# A helical minibinder on the surface of RelE

The starting design is a 63-residue minibinder that lays its second and third helices against RelE, the mRNA-degrading toxin of a RelBE toxin-antitoxin system from Bacteroidota.

Target sequence: MSFEIFTIPPFDKQLKALSKMYSSIKRDYDELLTELETDPLIGVAIGNQCRKLRMKISSKNKGKSGGGRVIAYVAISKNSVYLLAIYDKSEKETVSEKEISALLKFIED

Starting design: MDVKEIIEYLDRAAEYAKKYGDAEEVLALIRREQIKLKKEGADPEVLRKIRRIFTDLLLDPPD

A model of the two together, with the target as the first chain:
Amino acid sequence: MSFEIFTIPPFDKQLKALSKMYSSIKRDYDELLTELETDPLIGVAIGNQCRKLRMKISSKNKGKSGGGRVIAYVAISKNSVYLLAIYDKSEKETVSEKEISALLKFIED
Amino acid sequence: MDVKEIIEYLDRAAEYAKKYGDAEEVLALIRREQIKLKKEGADPEVLRKIRRIFTDLLLDPPD
Repeated sequence: MSFEIFTIPPFDKQLKALSKMYSSIKRDYDELLTELETDPLIGVAIGNQCRKLRMKISSKNKGKSGGGRVIAYVAISKNSVYLLAIYDKSEKETVSEKEISALLKFIED
Repeated sequence: MDVKEIIEYLDRAAEYAKKYGDAEEVLALIRREQIKLKKEGADPEVLRKIRRIFTDLLLDPPD
């Protein structure tokens, strides 16, 4: 099963910032996209049709930091996934419900 | 307009933006075209190609 993946401007800004900090981000992101196209329901459901996913940050030092996190909105009826946020887990623990609600307003349909 | 022509146009616009540093306007253009083509029922492979153009422009090679 194949899903089409879209992003919103706040996500793009965060992704670019990560790519400046970690040289592996483009390939790690490409791997996540391939996985998402096959199974858009990876990760943990967090309400509002959103899921929190892990993304490995391959160039990050080994340790207990846990890599990156991605917030995705999954519109199953439209075979679409919208990537809302991406962050380094060592820098940010979570994204609030208020933040998610604001991000969802960037989805045009 | 032909979908192949649209992809070639976006690819050329992205190459121009990389050279002259005008990425924000071109990124917005690519996003609008992706959304438009999805609504028009474009082939998923076309949408993937456009996403790749967008991602490559967004994530410039490190200096």

Helix 2 of the binder follows the target strand that carries E4, I5 and F6, with Q34 and K38 facing it and R31 pairing with target D12 just beyond. Helix 3 crosses a helical surface, where binder R51 pairs with target E37 and F54, T55, L58 and L59 lie against target D12, L15, K16, K26 and Y29.

Every structure and effect described here is a prediction, and none rests on a binding measurement. Each trial makes one change to the binder and is compared with the parent, the best design up to that point.

## The two ends of the interface

The first trial, L59R, makes predicted affinity fall steeply. The leucine, near the end of helix 3, rests against target L15 and K26. With arginine there, the complex has no reliable predicted arrangement, so there are no new contacts to read. A reasonable inference is that this spot, formed by a leucine and the hydrocarbon stem of a lysine, is a poor home for a charged group.

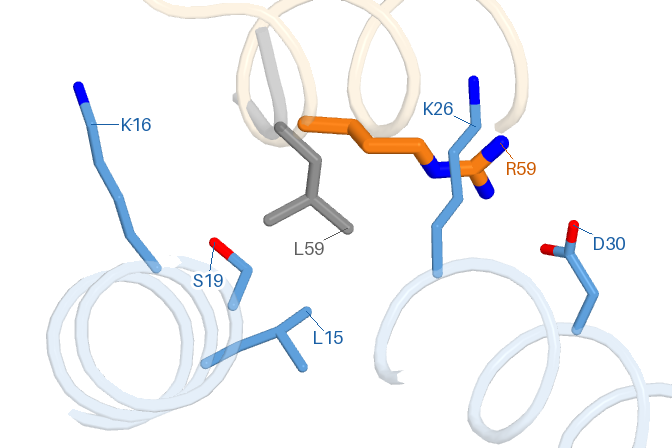
L59R overlaid on the starting design's pose near target L15, K16, S19 and K26, with the old side chain gray, the new one orange and target residues blue. Only one of the repeated predictions is pictured each time, with dashes for its possible hydrogen bonds; only those that persist from model to model count as bonds in the text.

With K38H, in helix 2, predicted affinity rises sharply. The lysine lies against target E4 and F6, forms a salt bridge with E4 and hydrogen-bonds to the backbone of K78. Histidine gives up the salt bridge but keeps the rest, adding contact with N79 and a hydrogen bond to S80. Binder Q34 and R51 also pick up polar contacts with E4. The compact ring, with its hydrogen-bonding nitrogens, seems to fit between the target's strands better than a flexible lysine. H38 is carried forward.

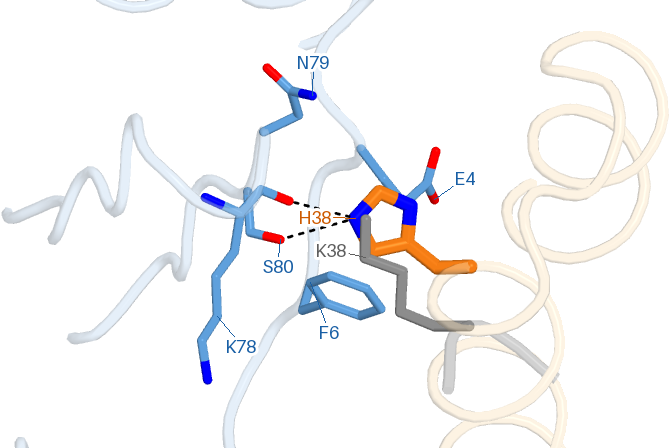
K38H among target E4, F6, K78, N79 and S80.

P61S, in the loop after helix 3, is predicted to be advantageous. Proline only grazes target K16, whereas serine hydrogen-bonds to it through both backbone and side chain. The backbone of binder L58 now bonds to K16 too, and farther away binder R31 and K39 gain hydrogen bonds to target T7 and D109. Serine brings a hydroxyl and a freer backbone, which probably let the loop settle around the lysine's amino group. The parent now has both H38 and S61.

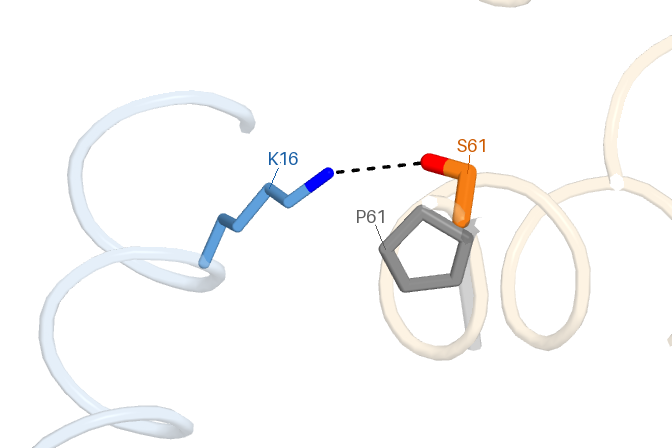
P61S beside target K16.

## Helix 2 along the target strand

Q34H leaves predicted affinity about where it was. The parent's glutamine hydrogen-bonds to target E4 and to the backbone of I5, and rests against F6. Histidine misses the I5 bond but still bonds to E4 and lies against both E4 and F6, which is apparently a fair exchange. The parent keeps its glutamine.

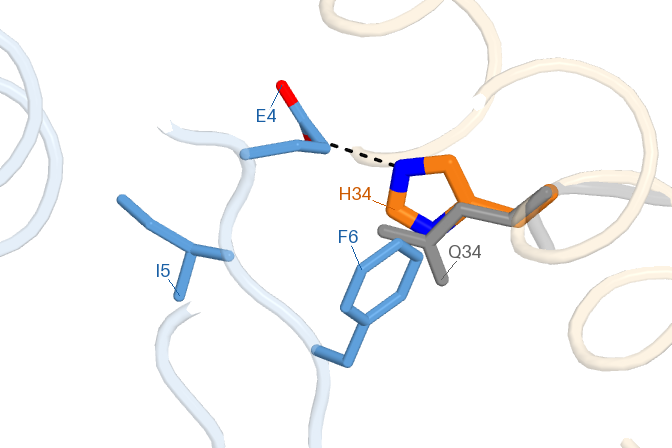
Q34H facing target E4, I5 and F6.

Q34N is predicted to bind worse. Asparagine has the same amide as glutamine on a chain one carbon shorter. It still touches target F6, but the hydrogen bonds to E4 and I5 are gone, and binder R31, K39 and R51 each give up a contact as well. Taken with the histidine result, this suggests that position 34 needs a donor long enough to reach E4.

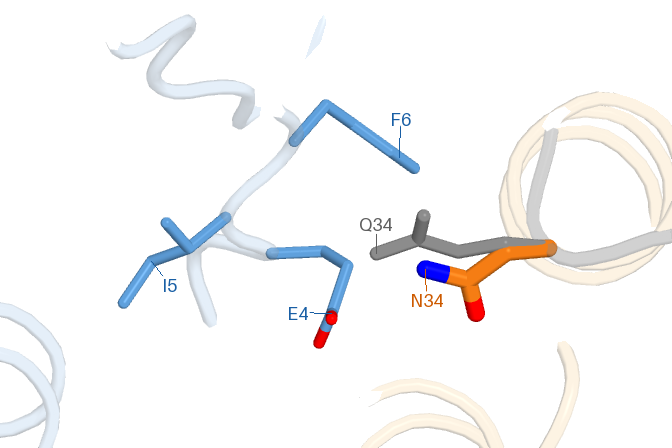
Q34N facing target E4, I5 and F6.

## The C-terminal loop, helix 1 and the end of helix 3

P62K is predicted to be tolerated, with no clear gain. The backbone of the proline hydrogen-bonds to target K16, while the lysine only brushes that residue. This particular bond seems dispensable, perhaps because binder L58 and S61 already hold K16. Proline stays.

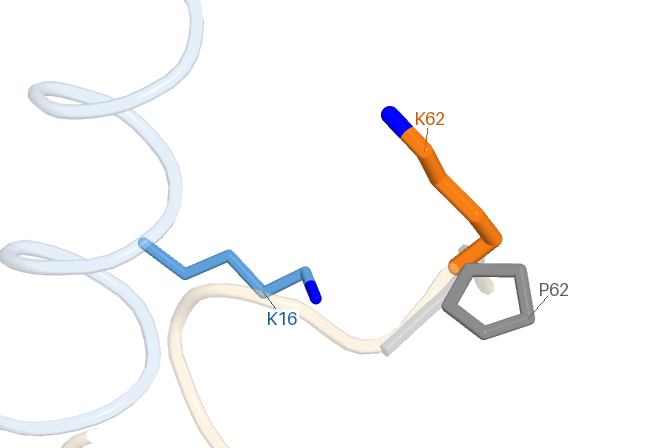
P62K near target K16.

Predicted affinity hardly moves with E8A. This position is in helix 1 of the binder, and neither glutamate nor alanine makes a lasting contact with the target. Alanine suits a helix well, but it has nothing to offer the interface from here, and the change is not kept.

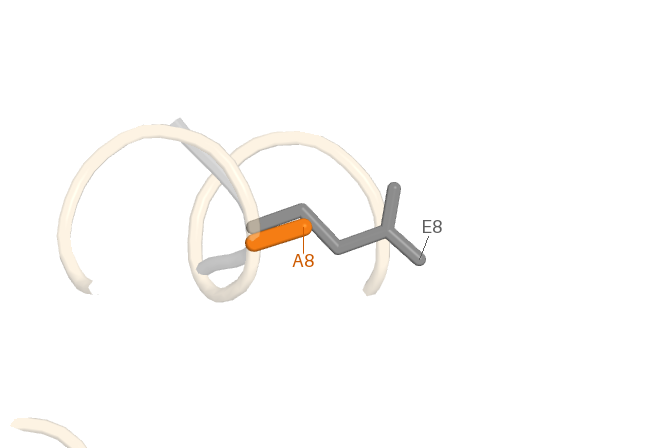
E8A, with no target residue close enough to be drawn.

For D56N, in helix 3, predicted affinity holds steady. The aspartate forms a salt bridge with target K26, and asparagine replaces it with a hydrogen bond to the same lysine. A neutral acceptor appears to be enough, possibly because binder D60 also offers K26 a negative charge. The parent retains D56.

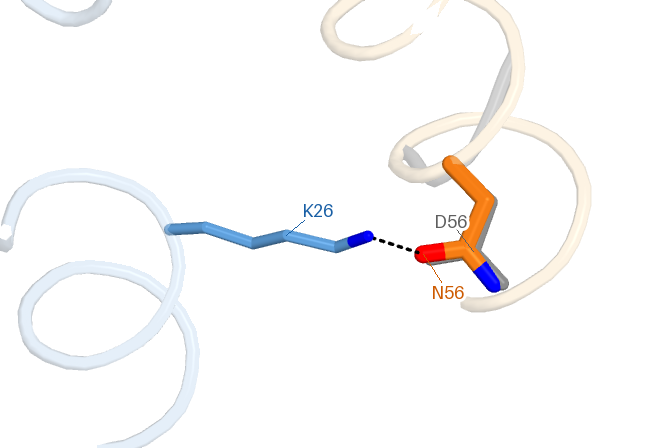
D56N next to target K26.

K4E makes no appreciable difference to predicted affinity. It reverses a charge in helix 1 of the binder, but neither side chain engages the target in any steady way, so there is no pairing to make or break. The lysine remains.

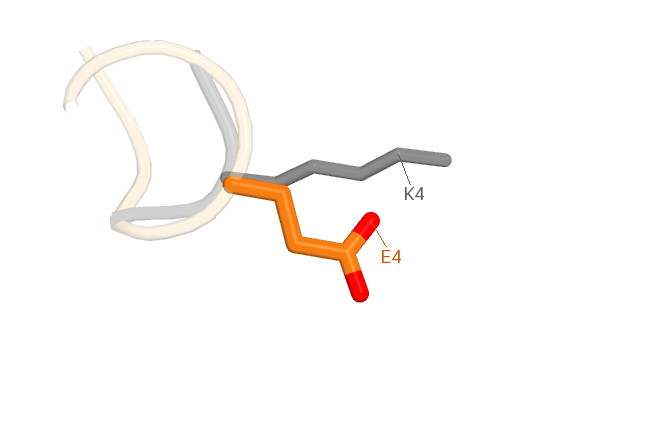
K4E, with no target residue within drawing range.

L59I is predicted to bind about as well as the parent. Leucine at this stage touches target L15, K16 and K26. Isoleucine lies against S19 and K26 instead, and its neighbor in the binder, L58, takes up the contact with L15. The distant bond from binder K39 to target D109 drops out. The site seems to accept a different shape as long as the side chain is hydrophobic, though nothing is gained and leucine stays.

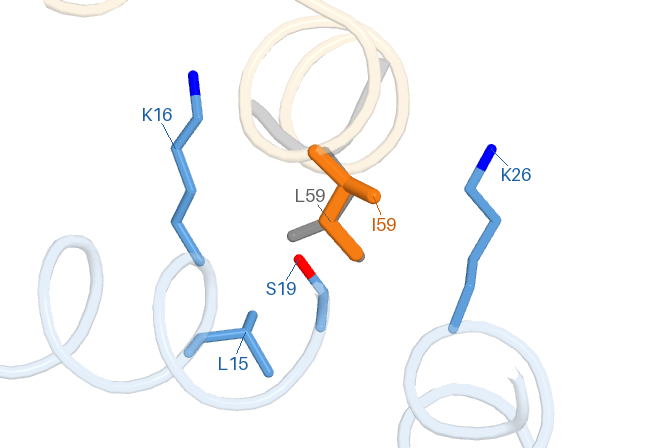
L59I among target L15, K16, S19 and K26.

## The rim of the site

I35K, in helix 2, is predicted to be tolerated but is not adopted. Isoleucine sits against target F6 and E108, while lysine makes only glancing contact with F6 and Y82, and the bond from K39 to target D109 again disappears. Losing a hydrophobic contact with F6 might be expected to cost something, and the contacts do not explain why it does not.

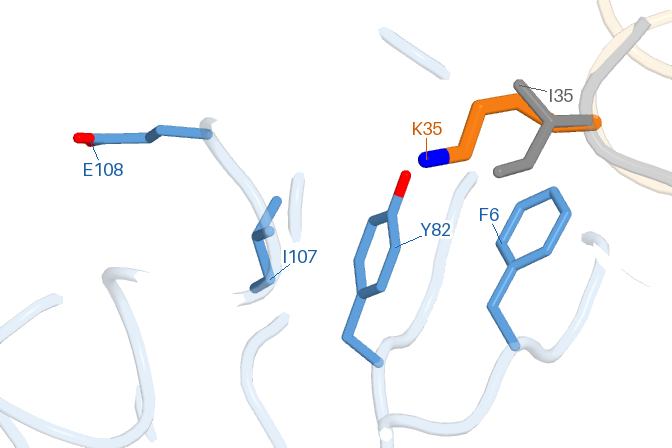
I35K near target F6, Y82, I107 and E108.

One turn along the helix, K39R leaves predicted affinity essentially unchanged. The lysine hydrogen-bonds to the backbone of D109, the target's C-terminal residue, which arginine only skims. Chain ends are often mobile and well solvated, so a bond there may be worth little. The parent is unaltered.

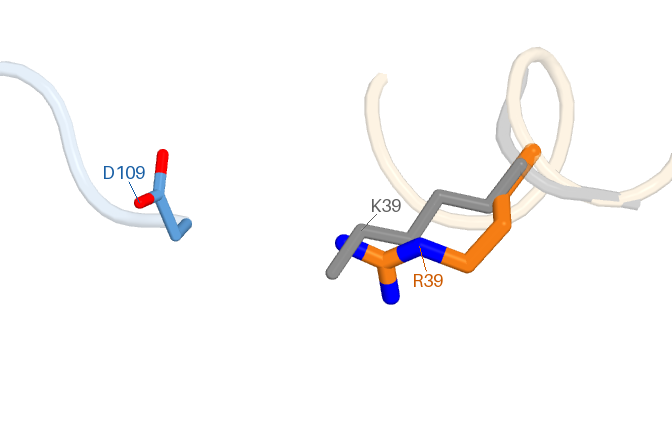
K39R beside target D109.

D60E is likewise neutral for predicted affinity. At the end of helix 3, aspartate and glutamate both form a salt bridge with target K26. The flexible lysine can presumably meet the carboxylate at either length, and D60 stays in place.

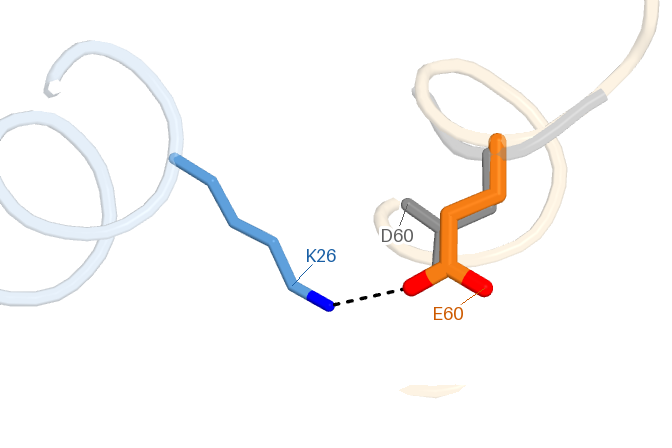
D60E next to target K26.

## Around target E4

Predicted affinity decreases with R51Q. The arginine, in helix 3, lies along target E4 and I5 and forms salt bridges with both E4 and E37. Glutamine hydrogen-bonds to E4 and the backbone of I5, but carries no charge and no longer engages E37. Binder R48 gains a salt bridge and a backbone hydrogen bond with target D30, yet the design still falls short. The likely reason is that a long, positive side chain suits the space between two glutamates better than a neutral amide. R51 is retained.

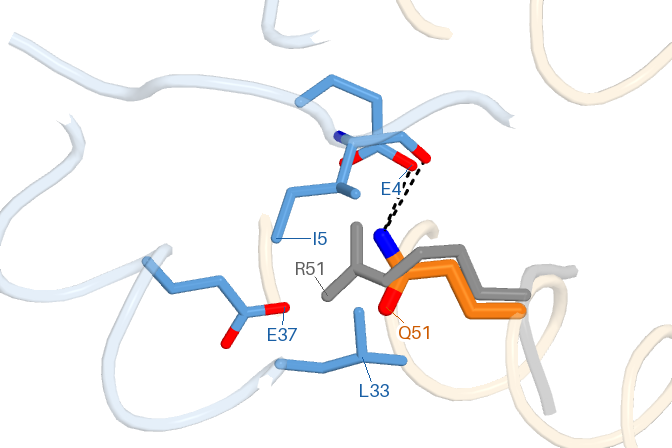
R51Q among target E4, I5, L33 and E37.

H38K, which restores the original lysine, is predicted to be damaging. Lysine keeps the contacts with target E4 and F6 and the hydrogen bond to the K78 backbone, but loses the histidine's hold on N79 and S80. Binder Q34 also loses its hydrogen bond to E4, and R31 and R51 each shed a contact. The preference for histidine thus persists with S61 present, and may reflect both the ring's own bonds and the way it lets its neighbors approach E4.

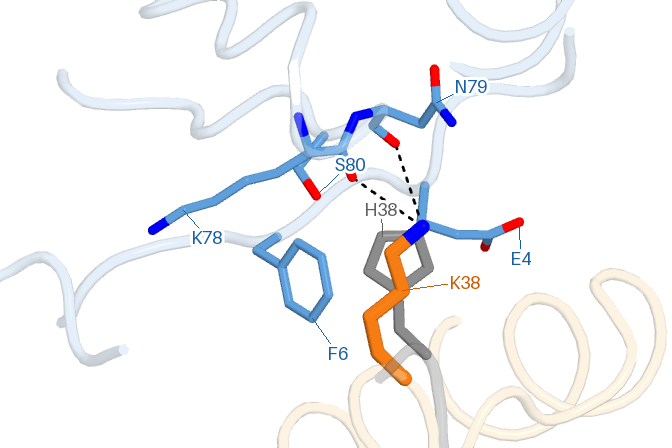
H38K among target E4, F6, K78, N79 and S80.

## Helix 3 against the target's helices

L59D causes a large fall in predicted affinity. Aspartate finds a hydrogen bond to target S19, but abandons the leucine's contacts with L15, K16 and K26. The backbone bond from binder L58 to K16 goes too, as do more distant contacts of R31 and R51. The nearby lysines might seem to invite an acid, yet it forms no salt bridge with them. Since both charges fare badly here and isoleucine is tolerated, the site most likely calls for nonpolar packing.

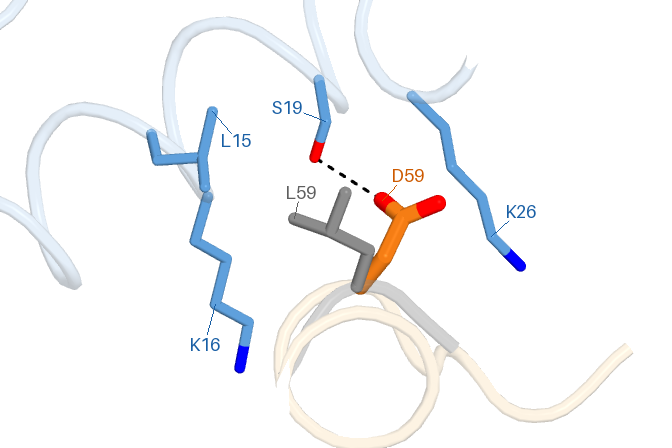
L59D among target L15, K16, S19 and K26.

With T55I, predicted affinity stays level. Threonine rests against target Y29, and isoleucine, also branched but larger and nonpolar, touches both Y29 and K26. Elsewhere, binder R31 loses a hydrogen bond to T7 and R51 no longer lies against E4. These shifts may cancel or may each be minor, but the threonine hydroxyl appears unnecessary. The parent keeps T55.

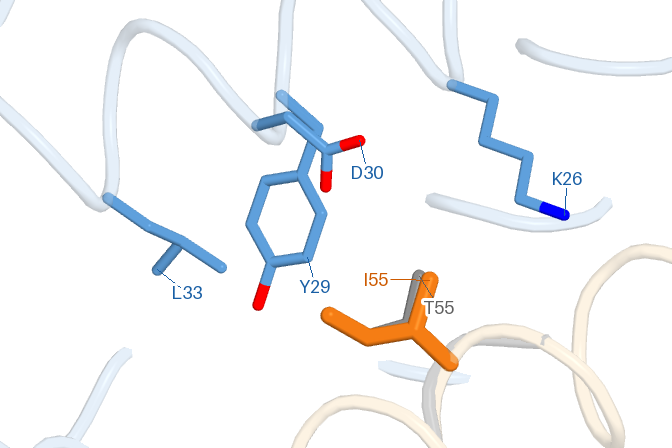
T55I near target K26, Y29, D30 and L33.

## Back to helix 2

K39I is predicted to bind much like the parent and is set aside. Isoleucine cannot make the lysine's hydrogen bond to the backbone of target D109, and it finds no stable contact of its own. As with arginine, the result suggests that the link to the target's C-terminus contributes little.

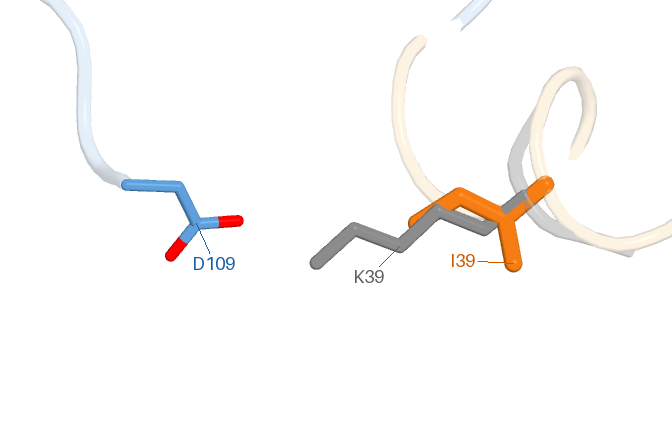
K39I near target D109.

Q34D makes predicted affinity drop steeply. The glutamine's hydrogen bonds to target E4 and I5 and its contact with F6 all vanish, and the aspartate puts a negative charge close to E4. A new salt bridge between binder D63 and target K16 does not compensate. Aspartate is as short as asparagine, cannot donate a hydrogen bond and probably repels E4, which would explain why it is the most damaging change tried at this position.

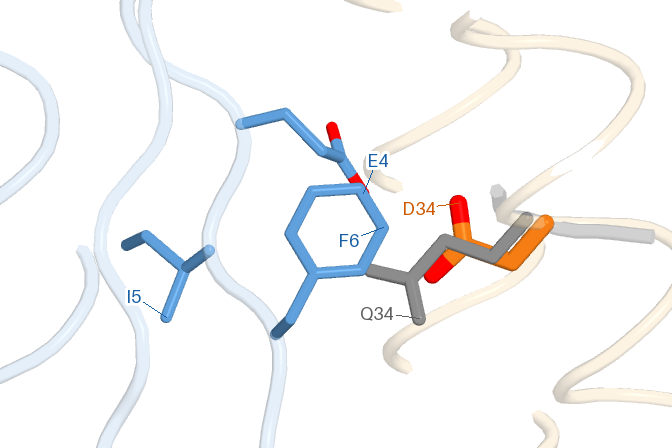
Q34D facing target E4, I5 and F6.

## The whole interface

The best design overall carries K38H and P61S. It is predicted to bind far better than the starting design, and its interface is modelled with confidence.

Final design: MDVKEIIEYLDRAAEYAKKYGDAEEVLALIRREQIKLHKEGADPEVLRKIRRIFTDLLLDSPD

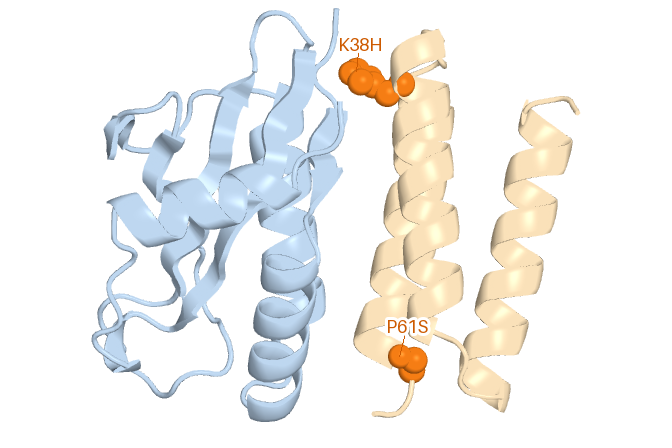
The whole final complex, with the target pale blue, the binder pale orange and the side chains that differ from the start shown as orange spheres.

The predictions favor a binder that surrounds target E4 with suitable partners. At binder position 38 they prefer histidine to lysine, with the ring against F6 and hydrogen bonds to K78, N79 and S80. Position 34 does best with a donor that reaches E4, either glutamine or histidine, and position 51 with an arginine spanning E4 and E37. The things to avoid here are a short side chain at 34, above all an acidic one, and a neutral glutamine at 51.

At the other end, the predictions favor leucine or isoleucine at position 59, on the patch around target L15 and K26, and strongly disfavor the charged arginine and aspartate. Serine is preferred to proline at 61, where it hydrogen-bonds to K16. Binder R31, F54 and L58 also sit in the interface but were never varied, so their contributions are untested. Positions 4, 8, 35, 39, 55, 56, 60 and 62 each accept the substitutions tried, one at a time, with little predicted effect, and offer the most room for adjusting other properties of the binder.